Researcher: An isoleucine in the target's last strand stands out at this site, touched by both a strand and the helix of a 77-residue minibinder. The target is the autoproteolytic subunit of translesion error-prone DNA polymerase V, from Bacteroidota.

Target sequence: MEALKLSELNMTLPFFDINTGIPSPAPDEIAEIDLSRTLHPNPGASFIIRVKGDSMSAANIPDGCLAVVDRALKPSTGDIIAGVLDGEFTIKRLVKAGRHWVLHPENPFYKPFVIAEDTEFQVWGVVTAVIVDIRK

Starting binder: GNPDDINVEEFRVVRAVPYESPKVRYVDLYLEDGNGDRYMIRIYFKKPIEDIEKEAIKIFEELKEEIADMIRREFRQ

The two are predicted to dock like this:
Amino acid sequence: MEALKLSELNMTLPFFDINTGIPSPAPDEIAEIDLSRTLHPNPGASFIIRVKGDSMSAANIPDGCLAVVDRALKPSTGDIIAGVLDGEFTIKRLVKAGRHWVLHPENPFYKPFVIAEDTEFQVWGVVTAVIVDIRK
Amino acid sequence: GNPDDINVEEFRVVRAVPYESPKVRYVDLYLEDGNGDRYMIRIYFKKPIEDIEKEAIKIFEELKEEIADMIRREFRQ
């Protein structure tokens, strides 16, 4: 039996300007940058977001990088996902631990978050690529 | 150097580092543009692929212009 929280979570996310440069409700950016056609077989459902914070830095997903997020993929344990936790946009590794889903940070200075039955959590999409500006 | 937004012939992969385990598969492509600026794209693969490094490089070559445009828009403003 899959975790009821993920299958029952509202997968309809409002399109907000979560960060400067986050796409508006119209998916115009998908039409211009369709990386998911090549990186994943689900074209037309991918978005680009800017990662804020360092909770995933040990997985080489640093602050300020770009993540390509496929909203048509069903999340699985081990996936890096973009989601909304208590109204806040977050990027974490989704891990199933027994009967519970856990949002696992990839930085030892952060603690895992166990998704309880009363937690407002919604998977927005699965991260399929990351782009990092290394600089000279 | 301008027109700088379409010089895709100078945007190239300089190093590819594959990683594979039973649960996680990705390739890190280290990129350099004609100005010497450096980037990395990590591409995750959900299914096993016989030559994951070659597939990642193929993906970059097919999407080179789109990747360059995204980098300029999001990192160079």

Modeller: That is target I131, whose strand pairs with the binder's third strand. Every structure here is predicted, and every binding outcome is inferred from those structures, not measured.

Researcher: In that third strand, binder R42 hydrogen-bonds to the backbones of target A59 and V130. Is R42I predicted to bind more strongly or more weakly than the start?

Modeller: Far more weakly, with no reliable placement. Isoleucine's side chain cannot hydrogen-bond, so losing the A59 link may be responsible.

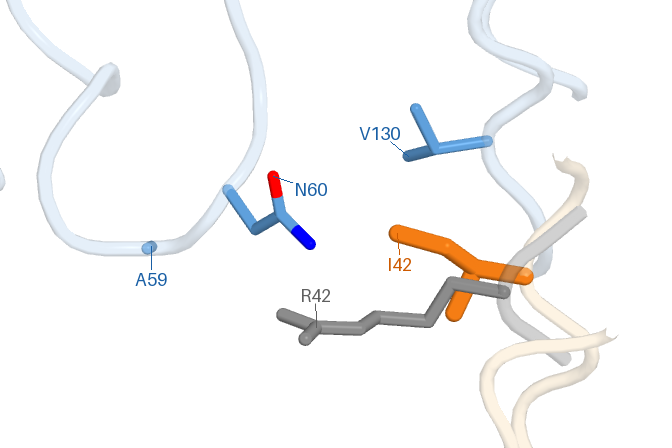
R42I overlaid on the earlier pose near target A59 and V130, with the old side chain gray, the new orange and target residues blue. Each close-up shows one of several predicted models, with close polar atoms joined by dashes; the discussion ignores those that don't recur across predictions.

Researcher: Helix residue F75 rests against target L66, I131, V132 and D133. Is F75L a poorer binder?

Modeller: Yes, far poorer in prediction. No convincing complex emerges; leucine may be too small for this patch.

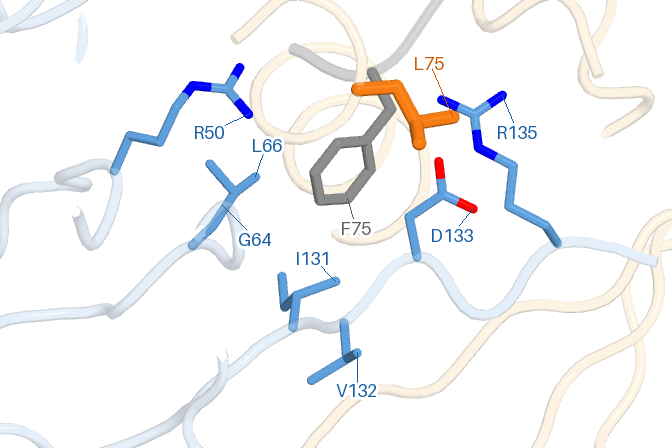
F75L overlaid on the earlier pose near target L66, I131 and D133.

Researcher: Y30F+R42H changes that arginine and a second-strand tyrosine touching target I134. Is affinity enhanced?

Modeller: No, predicted affinity is greatly diminished, and the placement is uncertain. Losing arginine again is suggestive, though Y30F could contribute.

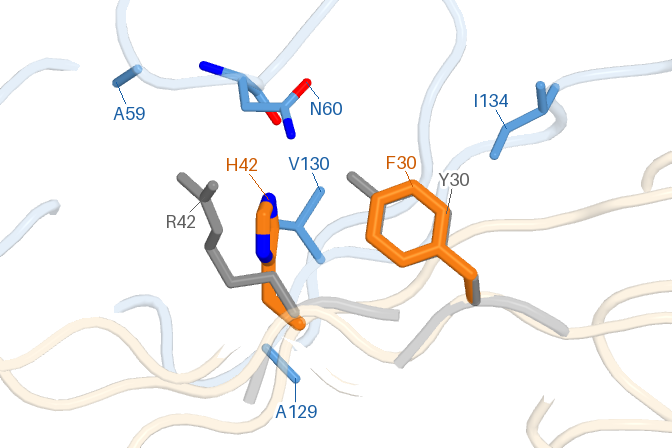
Y30F+R42H overlaid on the earlier pose near target A59, V130 and I134.

Researcher: Helix residue M70 contacts target I33, I48, L66 and I131. Should I expect M70I to boost binding?

Modeller: Yes, a boost is predicted, and this becomes the working design. Isoleucine keeps only I33 and I48, but its compact, less flexible side chain may suit this hydrophobic surface.

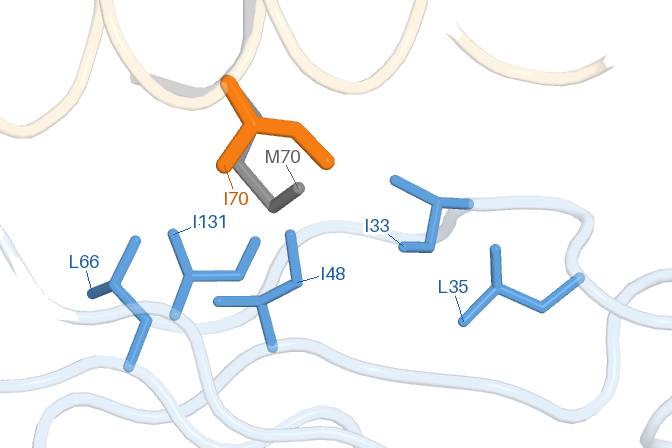
M70I beside target I33, I48, L66 and I131.

Researcher: F75I+Q77S replaces the ring against target L66, I131 and D133, plus a terminal residue with no lasting contact. Is it an improvement?

Modeller: No, a predicted step backward. Binder I75 loses I131 and S77 stays free, so the missing ring is the likelier cause.

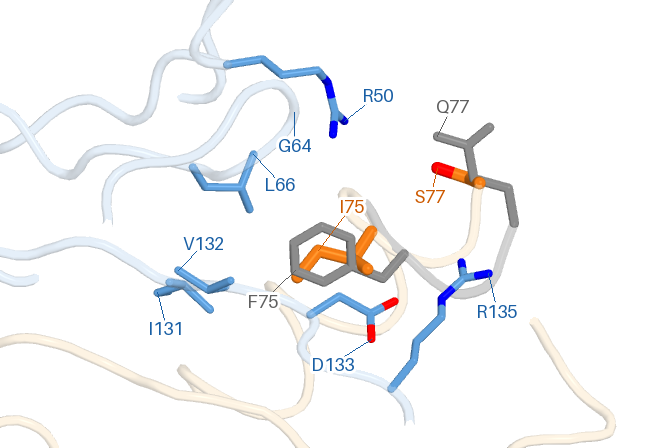
F75I+Q77S with target L66, I131 and D133.

Researcher: Binder I70 touches target I33 and I48. Is I70W favourable?

Modeller: No, it is computed to be unfavourable. Tryptophan reaches target P41, I48, V68 and I131, but its bulk may seat the helix less well.

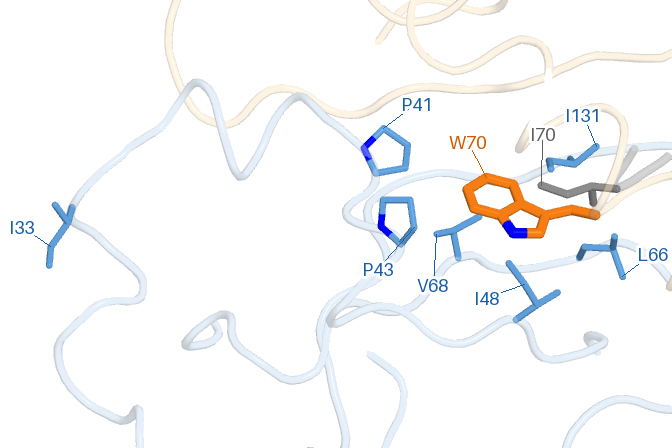
I70W beside target P41, I48, V68 and I131.

Researcher: Third-strand R38 lies against target I134 and pairs with the backbones of I134 and R135. Is R38L stronger or weaker than the working design?

Modeller: Neither; predicted binding is equivalent, and R38 stays. Leucine preserves those contacts, suggesting the backbone matters more than charge here.

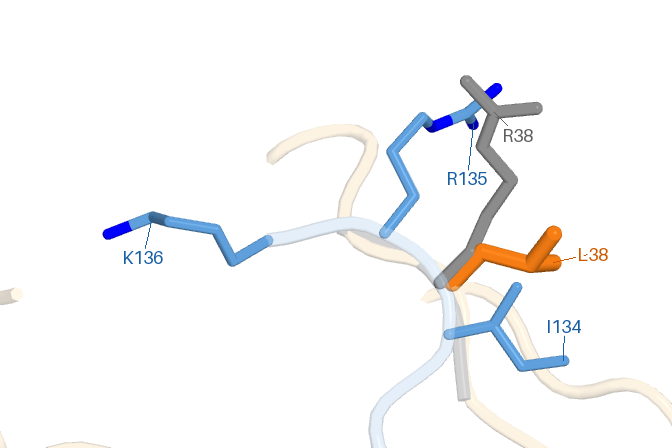
R38L beside target I134, R135 and K136.

Researcher: On the same strand, M40 contacts target V132, and I43 contacts target L39. Is M40I+I43M a poorer binder?

Modeller: Yes, as modelled. Binder I40 keeps its backbone bond but leans toward target I134, while M43 merely grazes target T128 and A129. Binder I59 also loses L39, so looser packing is plausible.

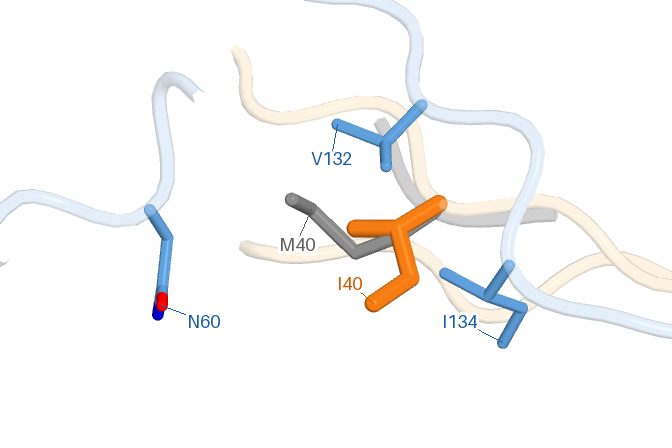
M40I beside target N60, V132 and I134.

Researcher: Binder R76, in the tail, sits near the similarly positive target R135. Should R76N boost binding?

Modeller: No, expect no change. Asparagine makes no lasting contact, and the repulsion it removes is probably minor. R76 stays.

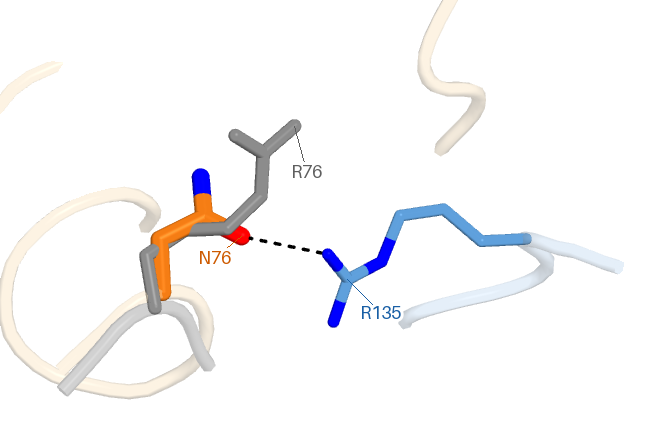
R76N near target R135.

Researcher: Second-strand V24 grazes target G78 and R93. Loop residue K46 touches target L73, hydrogen-bonds to K74 and S76, and salt-bridges D79. Is V24E+K46R an improvement?

Modeller: Yes, a predicted improvement, and both substitutions join the working design. E24 gains a salt bridge to target R93, while R46 retains lysine's polar contacts. The new charge pair may explain it, though neither substitution is isolated.

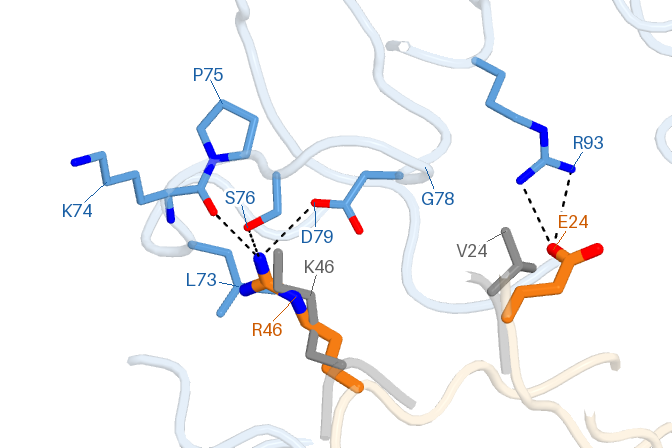
V24E+K46R with target K74, S76, D79 and R93.

Researcher: E24W+M40F replaces that glutamate and the methionine against target V132. Is affinity enhanced?

Modeller: No, computed affinity falls sharply. W24 contacts target A59, I80, R93 and E106, and F40 contacts target N60, V132 and I134. The extra packing apparently cannot offset the lost salt bridge or the added bulk.

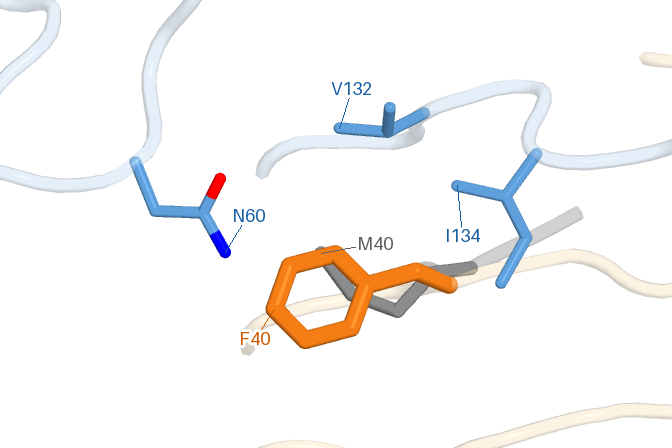
M40F beside target N60, V132 and I134.

Researcher: On the helix, L63 touches target L35, and F75 covers target L66, I131 and D133. Is L63W+F75W favourable?

Modeller: Neutral in prediction, so it is not kept. The binder shifts, with W63 meeting target L39, V68 and A129. W75 covers the old patch plus V132, consistent with an aromatic ring suiting that position.

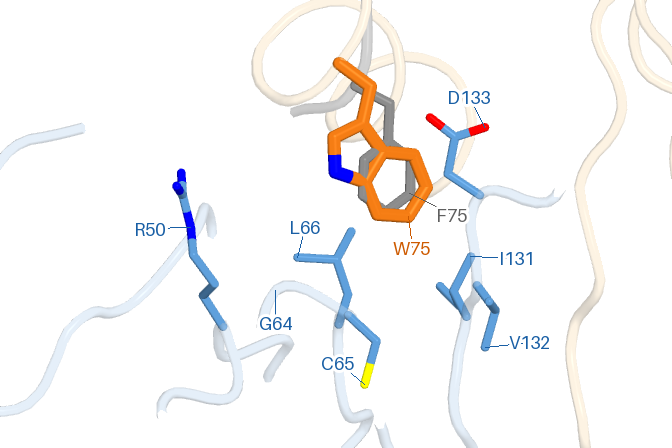
F75W beside target L66, I131, V132 and D133.

Researcher: Binder E62 brushes target R37, next to L63 on target L35. Is the E62D+L63R candidate stronger or weaker?

Modeller: Neither; expected binding is equivalent, and the working design stands. D62 has no stable partner, while R63 still touches L35, perhaps through its hydrocarbon stem.

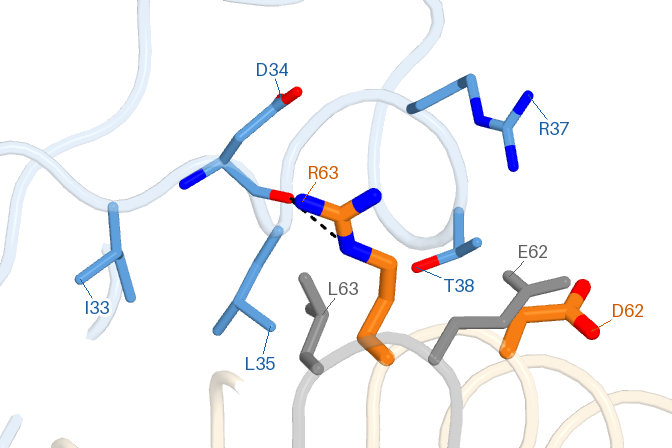
E62D+L63R near target L35 and R37.

Researcher: Strand residue I41 rests on target I131, and R46 bonds to target K74, S76 and D79. Is I41K+R46H a poorer binder?

Modeller: Yes, predicted to be far poorer. The binder docks differently, with K41 still on I131 but bridging to target D133, and H46 moving to target A59, I61, I80 and T128. Charging a hydrophobic position and losing the D79 bridge could both hurt.

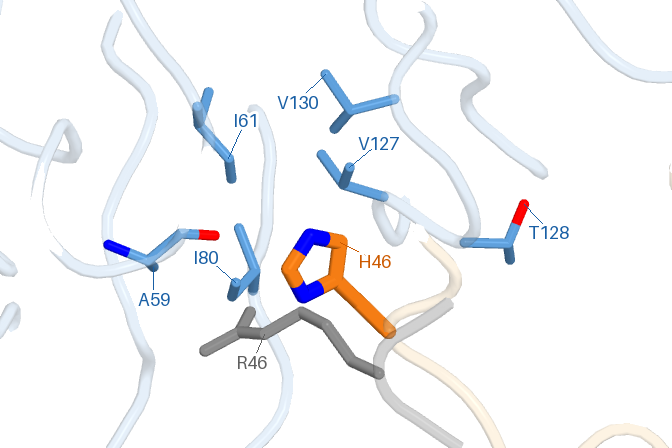
R46H near target A59, I61, I80 and T128, with the old binder overlaid on the new pose.

Researcher: R46Q+R73I replaces that same loop arginine and a helix arginine skimming target I30 and A31. Should I expect a boost?

Modeller: No, expect a steep decline. The binder relocates, placing Q46 around target I115, E117 and F121, and I73 near target H104. Neutral glutamine cannot salt-bridge D79, which may release the loop.

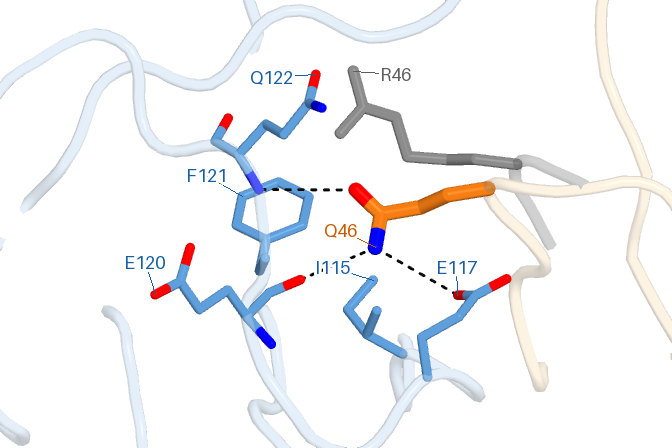
R46Q near target I115, E117 and F121, with the old binder overlaid on the new pose.

Researcher: With M40 on target V132 and R73 skimming target I30 and A31, is M40R+R73E an improvement?

Modeller: Yes, a predicted improvement, and both are carried forward. R40 keeps V132 and adds a hydrogen bond to target N60's backbone, while E73 salt-bridges target R37. Either new link could outweigh the contacts lost elsewhere.

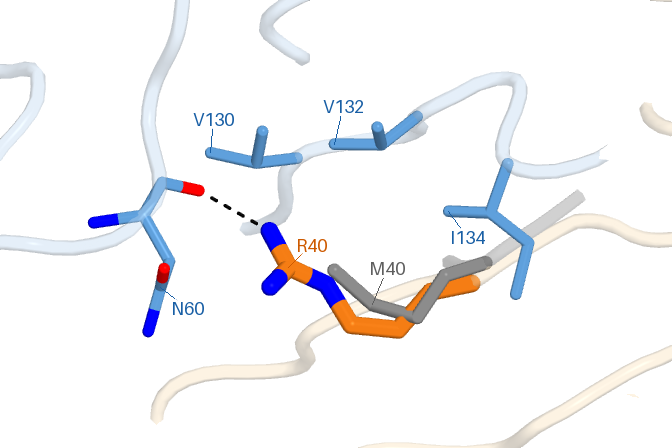
M40R beside target N60 and V132.

Researcher: Binder I41 meets target I131, and R46 holds target K74 and D79. Is I41V+R46N favourable?

Modeller: No, strongly unfavourable in prediction, with no dependable pose to interpret. Both side chains shorten, and losing the loop's positive charge is again a suspect.

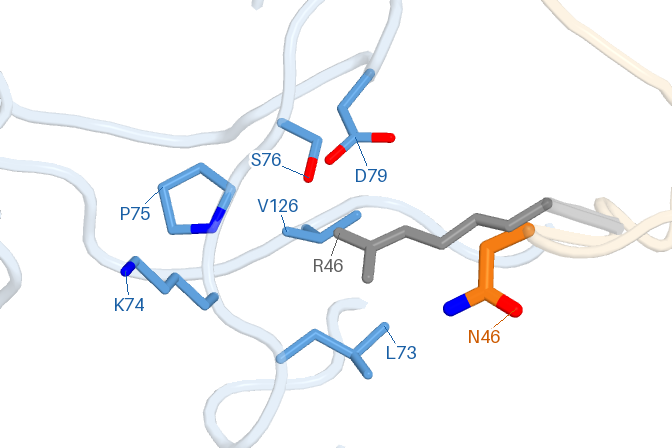
R46N overlaid on the earlier pose near target K74 and D79.

Researcher: Third-strand Y44 lies against target I80 and T128, pairing with the latter's backbone. Is Y44M stronger or weaker?

Modeller: Weaker, as computed. Methionine keeps those contacts and adds target V127, so contacts alone do not explain the decline.

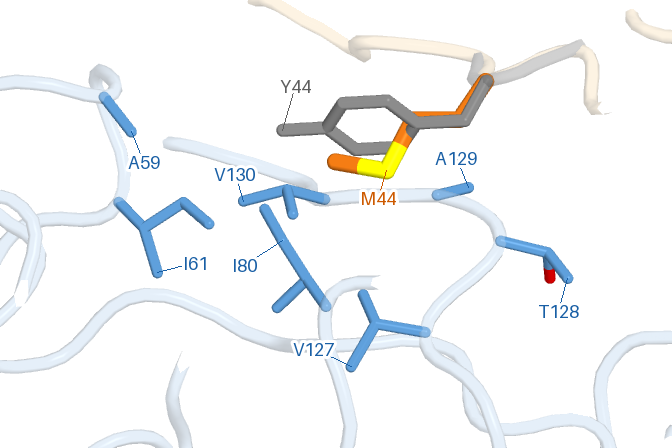
Y44M beside target I80, V127 and T128.

Researcher: Which design is best overall?

Modeller: The one carrying V24E+M40R+K46R+M70I+R73E, predicted to bind far better than the start, with a confidently modelled interface.

Its sequence: GNPDDINVEEFRVVRAVPYESPKERYVDLYLEDGNGDRYRIRIYFRKPIEDIEKEAIKIFEELKEEIADIIREEFRQ

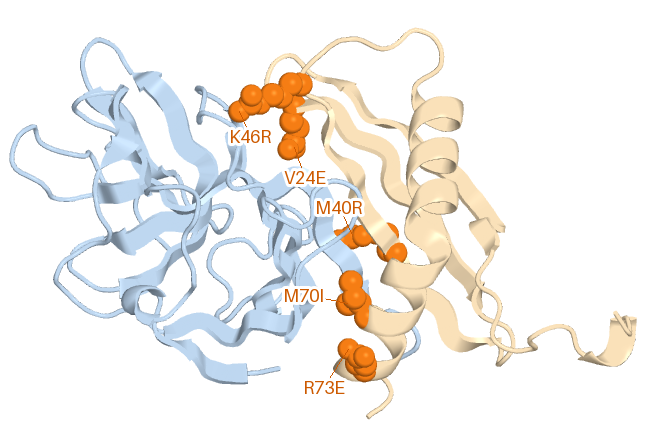
The final complex, with the target pale blue, the binder pale orange and side chains differing from the start as orange spheres.

Researcher: What does this target want from a binder?

Modeller: The predictions favour a strand whose positions 38, 40, 42 and 44 pair with the backbones of target I134, V132, V130 and T128. Along it, the best design has arginines at 40 and 42 reaching the backbones of target N60 and A59, isoleucine at 41 against target I131, and tyrosine at 44. On the helix, they favour compact isoleucine at 70 and an aromatic ring at 75.

Around that core, they favour complementary charges: binder E24, R46 and E73 against target R93, D79 and R37, although this evidence comes from paired substitutions. The unchanged binder E74 likewise pairs with target R50.

Binder positions 38, 62, 63 and 76 appear tolerant. The predictions argue against giving up arginine at 42, positive charge at 46 or the rings at 44 and 75, and against adding bulk merely to gain contacts, as with tryptophan at 70.